Mutating an antibody Fv against RusA

The target was the crossover junction endodeoxyribonuclease RusA, an enzyme that resolves Holliday junctions. The site was a face of β-strands with adjoining loops, where aromatic side chains lay among charged ones.

Target sequence: MSKLKLGEELINLTEFFMAMEPPTVTHQEHKVTIVNGRPVFYDPPELKAAKEKLIGNLYKYRIMEPYRTGVRLITKWCFPKKEHKDGEYRITKPDTDNLQKMLKDCMTLVGFWKDDALVASEITEKFWAKTPGIYIRIEEL

Starting Fv: VH: EVQLVESGGGLVQPGGSLRLSCAASGFTISNRYIHWVRQAPGKGLEWVARIYARSRTTRYADSVKGRFTISADTSKNTAYLQMNSLRAEDTAVYYCSRNLNPTSYALSVWGQGTLVTVSS VL: DIQMTQSPSSLSASVGDRVTITCRASQDIGDFLAWYQQKPGKAPKLLIYSGDDLQSGVPSRFSGSRSGTDFTLTISSLQPEDFATYYCQQADFTDHTFGQGTKVEIK

All structures and outcomes here were predicted computationally, and none was tested experimentally. Numbering runs sequentially along each chain rather than by an antibody scheme.

In the starting model, heavy-chain CDR-H3 lay against the target's Phe127 and its Asp86–Gly87 loop, while CDR-H2 reached target Glu15, Glu125 and Arg137. The light chain covered target Phe17, Lys130 and Thr131. Each candidate was made from, and compared with, the best design so far, called the template.

The first candidate carried heavy-chain R54W, replacing a CDR-H2 arginine that hydrogen-bonded to target Tyr89 and formed a salt bridge with Glu125. Predicted binding was about the same. The tryptophan rested on target Ile123 and Glu125, so packing may have made up for the lost polar contacts. The mutation was not kept.

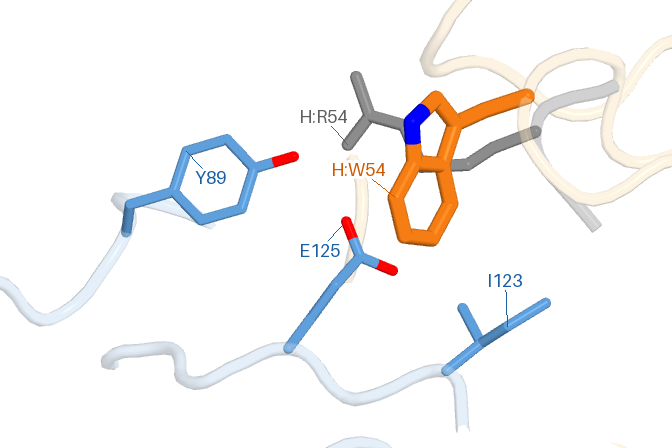
Heavy-chain R54W, with the old side chain in gray, the new one in orange, and target Tyr89, Ile123 and Glu125 in blue. Each close-up shows one of several predicted models, with close polar atoms joined by dashes; the text goes by what most predictions agree on, which may be fewer bonds.

Light-chain T94A shortened a CDR-L3 threonine that lay against target Glu15. The calculation had no real preference, and the template stood. Alanine made no lasting contact with the target, which suggests that the threonine's contact had been worth little.

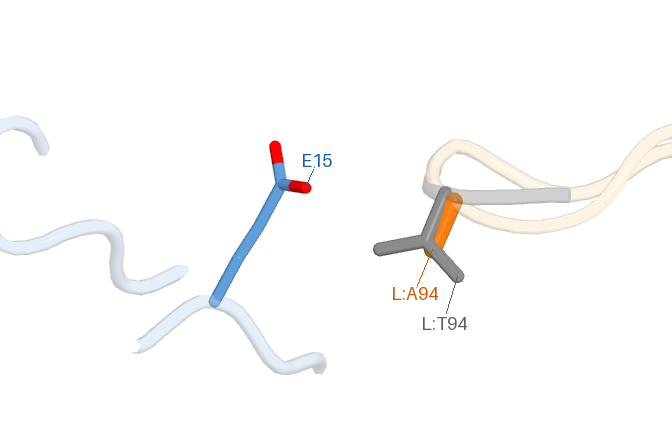
Light-chain T94A beside target Glu15.

Heavy-chain R50Y replaced a CDR-H2 arginine that paired with target Glu15 but also sat near the like charge of target Arg137. This candidate was level by the score and was set aside. Tyrosine hydrogen-bonded to Glu15, and relief from repulsion may have balanced the loss of the salt bridge.

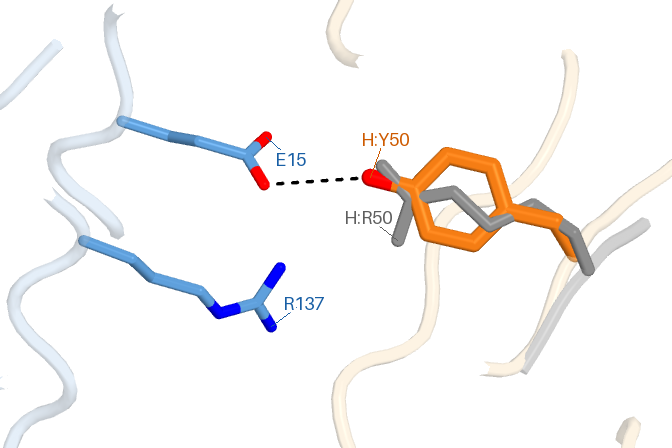
Heavy-chain R50Y with target Glu15 and Arg137.

Light-chain Q27W and D53E came together. Gln27 in CDR-L1 had no stable target contact, while Asp53 in CDR-L2 lay against target Lys130 in a salt bridge. Predicted binding hardly moved, and neither was retained. The tryptophan found no partner and the glutamate reproduced the aspartate's contacts, apparently leaving the interface much as it was.

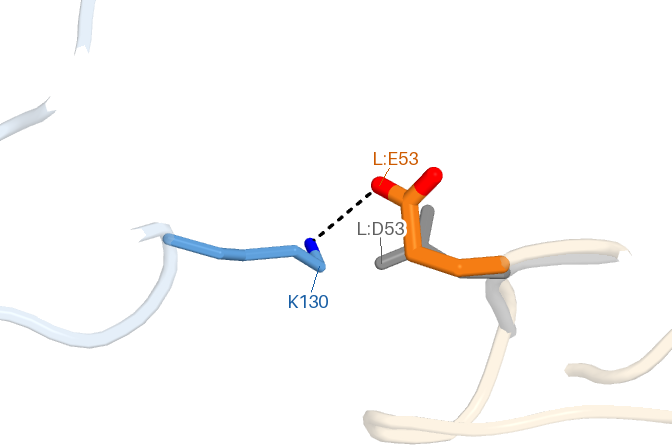
Light-chain D53E beside target Lys130.

Heavy-chain T103P altered a CDR-H3 threonine that nestled among target Cys78, Gly87, Phe127 and Ala129 and hydrogen-bonded to Asp86 and the Gly87 backbone. The candidate was strongly disfavored by the calculation and was dropped. It could not be placed reliably on the target, so its contacts are unknown. Proline restricts the backbone and lacks an amide hydrogen, and may have distorted the loop.

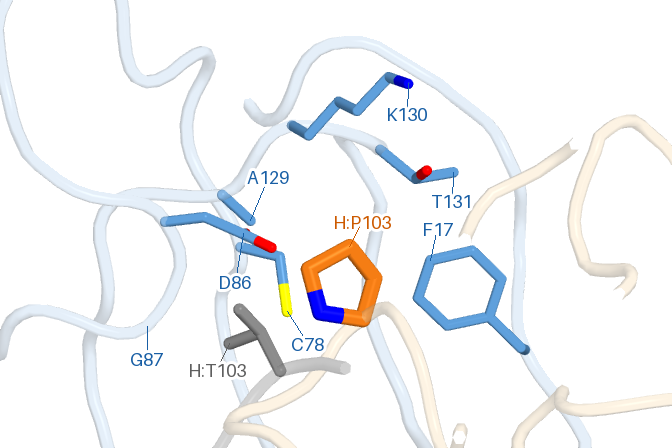
Heavy-chain T103P laid onto the template's pose, with target residues including Cys78, Asp86, Gly87 and Ala129.

Light-chain G30L put a side chain on a CDR-L1 glycine that had no persistent contact with the target. This Fv was predicted to bind more tightly and became the template. Leucine reached target Ala19, light-chain Asp31 gained a hydrogen bond to target Thr131, and heavy-chain Pro102 gained a backbone hydrogen bond to target Lys76. That last bond had also appeared with R54W and R50Y without net benefit, so the new CDR-L1 contacts are the likelier explanation.

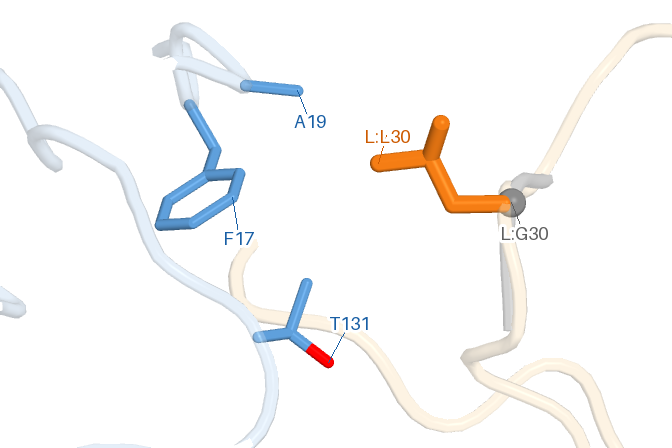
Light-chain G30L with target Phe17, Ala19 and Thr131.

Next came heavy-chain T103I. In this template the threonine still hydrogen-bonded to target Asp86 and Gly87 and touched Gly87, Phe127 and Ala129. The mutation was predicted to strengthen binding and was carried forward. Isoleucine gave up the hydrogen bonds but extended the packing to target Cys78. Elsewhere, light-chain Asp31 gained a salt bridge to target Lys130, and light-chain Phe93 lost touch with target Lys76. Filling this largely nonpolar patch probably mattered more than bonding to its rim.

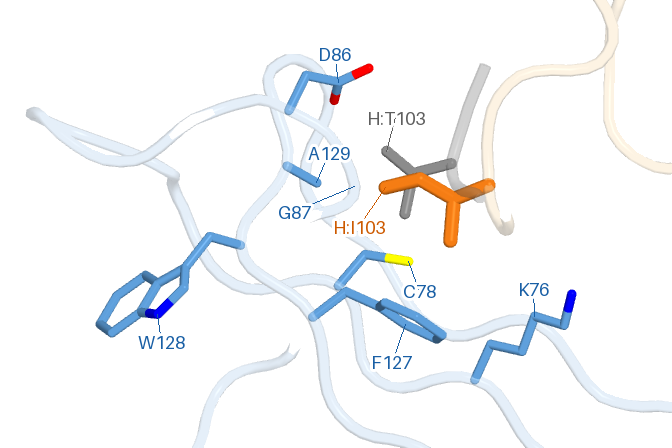
Heavy-chain T103I among target Cys78, Asp86, Gly87, Phe127 and Ala129.

Heavy-chain N101T was combined with light-chain T94V. The CDR-H3 asparagine hydrogen-bonded to the side chain and backbone of target Asp86 and touched Gly87, while the CDR-L3 threonine rested on target Glu15. The calculation favored the pair, and both entered the template. Heavy-chain Thr101 only grazed the target loop, whereas light-chain Val94 contacted target Phe16 as well as Glu15, and its neighbor Phe93 reached target Cys78. Better CDR-L3 packing is a plausible cause, but neither mutation was tried alone, so the credit cannot be divided.

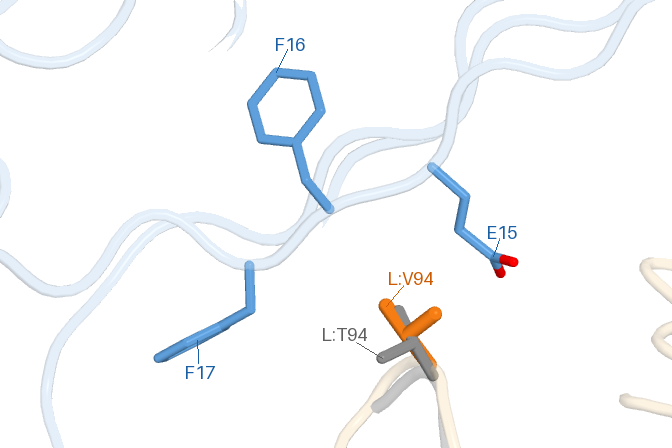
Light-chain T94V with target Glu15, Phe16 and Phe17.

Another pair joined heavy-chain S104Y, at a CDR-H3 serine that brushed target Asp86, with light-chain D52Q, at a CDR-L2 aspartate salt-bridged to target Lys130. The candidate was predicted to bind much more weakly and was discarded. The tyrosine held no contact, the glutamine scarcely reached Lys130, and light-chain Asp31 lost its hydrogen bond to target Thr131. The missing charge, the added bulk or both could have been responsible.

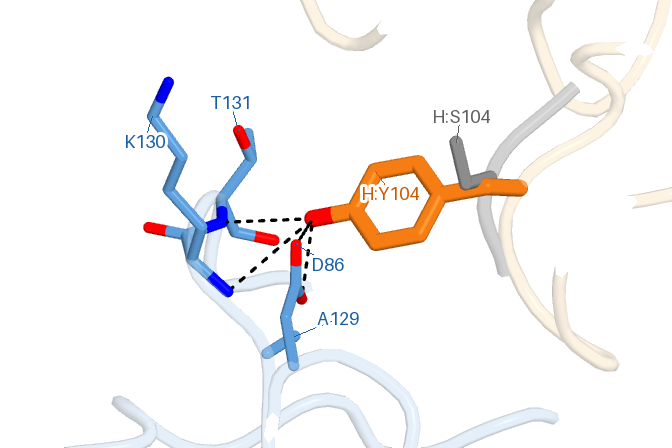
Heavy-chain S104Y with target Asp86, Ala129, Lys130 and Thr131.

Heavy-chain I29V and S55D changed a CDR-H1 isoleucine with no regular target contact and a CDR-H2 serine that skimmed target Ile123. The result was comparable by the score, leaving the template unchanged. Valine stayed out of the interface and aspartate only brushed target Ile74 and Ile123, so both positions seemed peripheral.

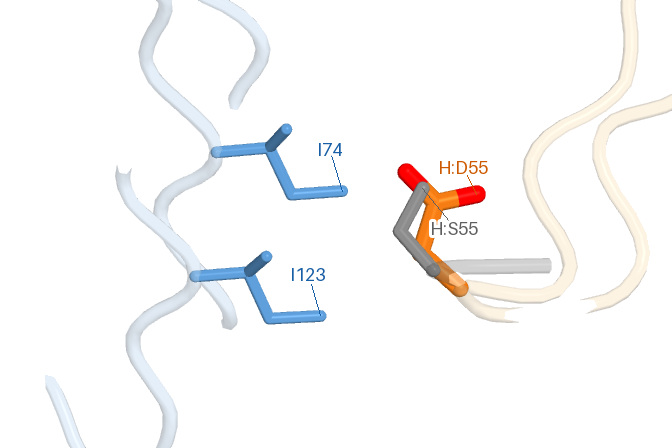
Heavy-chain S55D, from the paired mutations, with target Ile74 and Ile123.

Heavy-chain S55D was then made alone, again replacing the serine at the edge of target Ile123. Predicted binding was essentially unchanged, and the serine stayed. The aspartate did settle against Ile123, but a carboxylate probably gains little from a hydrocarbon neighbor.

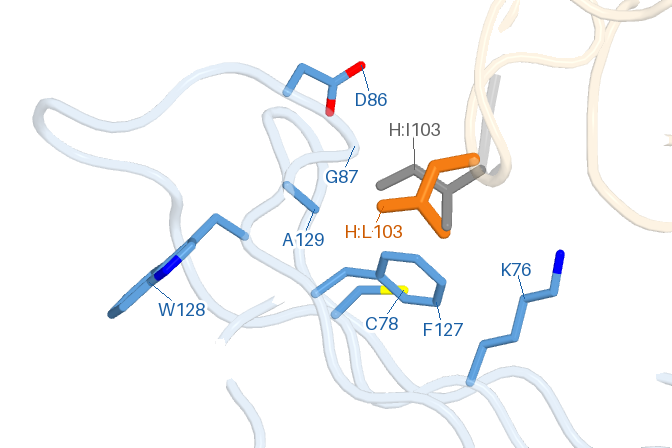
Heavy-chain I103L among target Cys78, Gly87, Phe127 and Ala129.



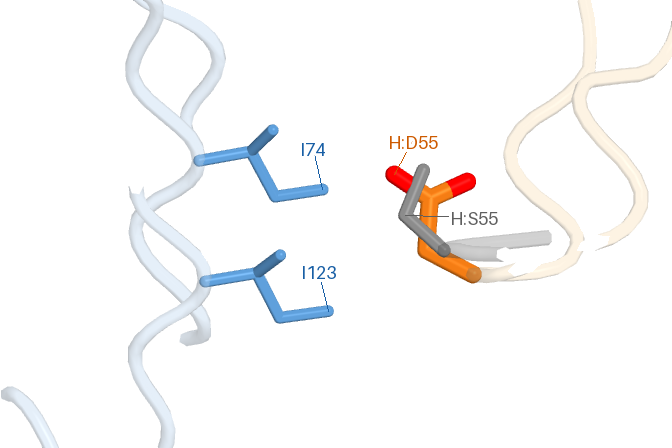
Heavy-chain S55D alone, with target Ile74 and Ile123.

Light-chain A91D replaced a CDR-L3 alanine that made no sustained contact with the target. It was predicted to weaken binding and was rejected. The aspartate made none either, so direct contacts do not explain the result. Light-chain Leu30 did lose a contact that it had by then formed with target Phe17, perhaps reflecting a shift in the neighboring loops.

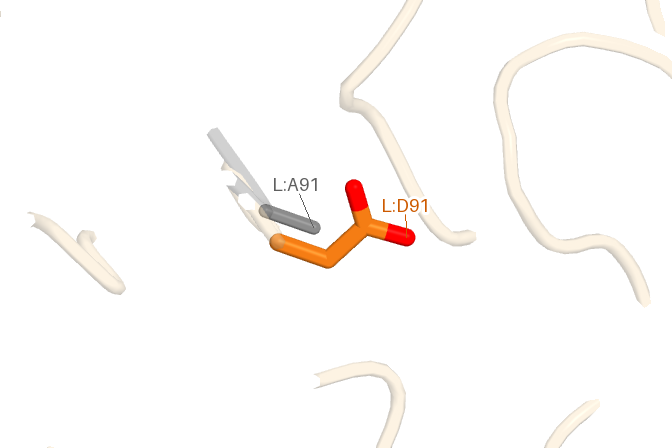
Light-chain A91D, with no target residue close enough to be drawn.

Heavy-chain I103N put an amide in place of the isoleucine lying against target Cys78, Gly87, Phe127 and Ala129. The calculation disfavored it, and isoleucine stayed. Asparagine kept Gly87 and Phe127 but lost Cys78 and Ala129, consistent with a polar group suiting this patch poorly. Heavy-chain I103L, made from the same template between the two S55D candidates, had likewise been inferior by the score and was not kept. Leucine touched the same residues as isoleucine, but light-chain Phe93 lost target Cys78, suggesting that shape mattered too.

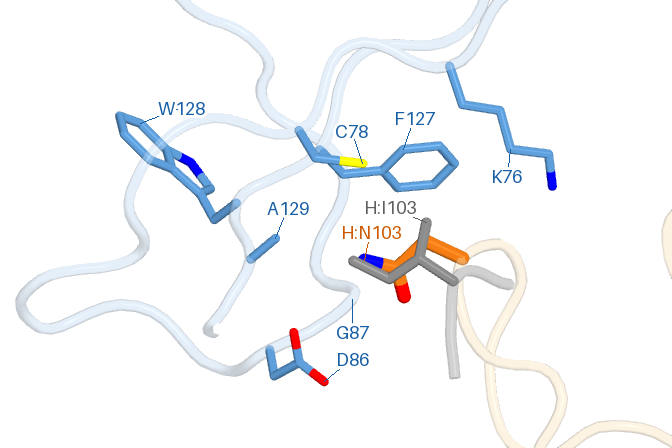
Heavy-chain I103N among target Cys78, Gly87, Phe127 and Ala129.

Heavy-chain I103V trimmed a carbon from the same isoleucine in that patch. This candidate was far inferior by the score and was not adopted. Valine still touched target Cys78, Phe127 and Ala129 but exchanged Gly87 for Asp86. Heavy-chain Thr101 also engaged Asp86, while light-chain Leu30 came off target Phe17. The shorter side chain may have let the Fv settle differently, though the contacts hardly account for so large a loss.

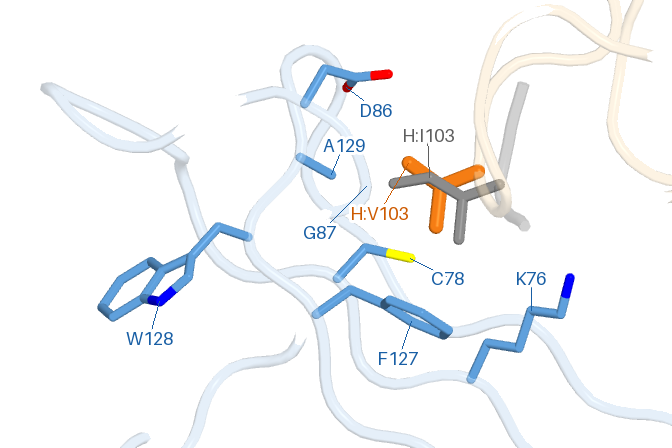
Heavy-chain I103V among target Cys78, Asp86, Gly87, Phe127 and Ala129.

Light-chain D31Q replaced the CDR-L1 aspartate that formed a salt bridge with target Lys130 and a hydrogen bond with Thr131. The Fv was predicted to bind more weakly, so the template stood. Glutamine merely grazed Thr131, and light-chain Leu30 again lost target Phe17. A short acidic side chain seemed better suited to holding this loop against the target.

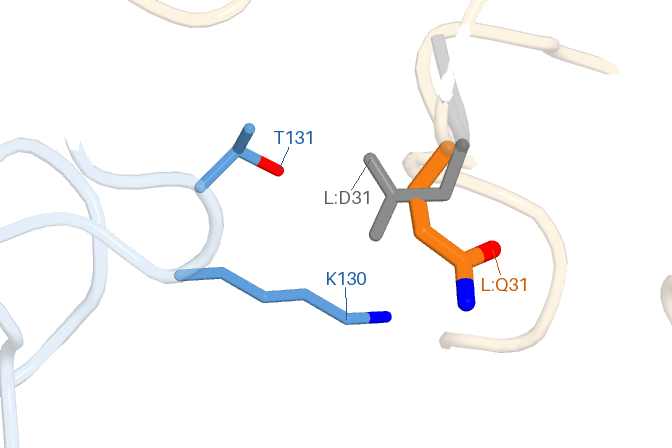
Light-chain D31Q with target Lys130 and Thr131.

Light-chain F32V replaced a CDR-L1 ring that lay against target Phe17 and Thr131. The mutation was predicted to weaken binding greatly and was not kept. Valine reached only Thr131, and light-chain Leu30 also parted from Phe17, so poorer burial of that target ring was the likely cost.

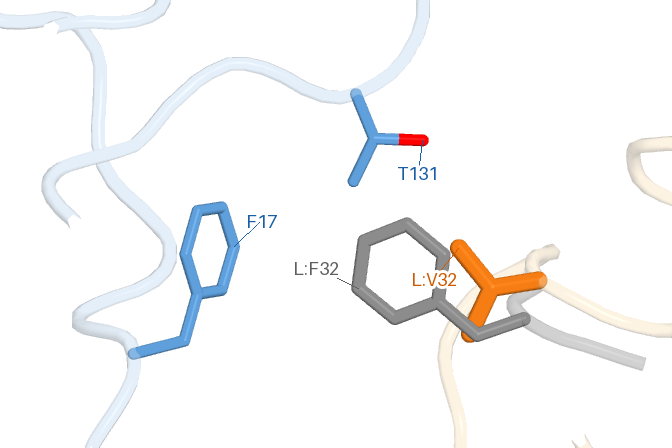
Light-chain F32V with target Phe17 and Thr131.

The best design overall carried heavy-chain N101T and T103I with light-chain G30L and T94V. It was predicted to bind far more tightly than the starting Fv, and its interface was modelled with confidence.

Final Fv: VH: EVQLVESGGGLVQPGGSLRLSCAASGFTISNRYIHWVRQAPGKGLEWVARIYARSRTTRYADSVKGRFTISADTSKNTAYLQMNSLRAEDTAVYYCSRNLTPISYALSVWGQGTLVTVSS VL: DIQMTQSPSSLSASVGDRVTITCRASQDILDFLAWYQQKPGKAPKLLIYSGDDLQSGVPSRFSGSRSGTDFTLTISSLQPEDFATYYCQQADFVDHTFGQGTKVEIK

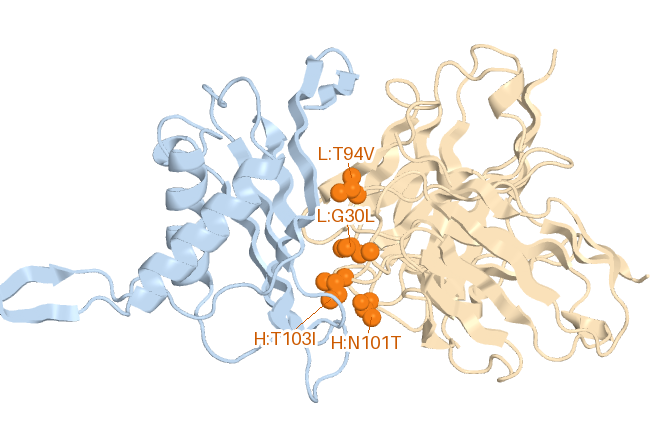
The final complex, with the target in pale blue, the Fv in pale orange and the side chains that differ from the start as orange spheres.

Against this face of RusA, the predictions favored closely fitted nonpolar side chains flanked by complementary charges. Heavy-chain position 103 did best as isoleucine, lying against target Cys78, Gly87, Phe127 and Ala129. Target Phe17 was best covered by light-chain Leu30 and the rings of Phe32 and Phe93. Light-chain Val94 sat nearby, favored in combination with heavy-chain Thr101. The acidic light-chain Asp31, Asp52 and Asp53 surrounded target Lys130, and glutamate was tolerated at position 53.

Heavy-chain Tyr33 and Tyr52 supplied hydrogen bonds to target Lys76 and Glu125, and heavy-chain Arg59 paired with target Glu15, though these positions were never varied. The mutations tried at heavy-chain positions 50, 54 and 55 made little difference. The predictions argued against proline, valine, leucine or asparagine at heavy-chain 103, and against neutralizing light-chain Asp31, shrinking light-chain Phe32, placing an acid at light-chain 91, or combining heavy-chain S104Y with light-chain D52Q.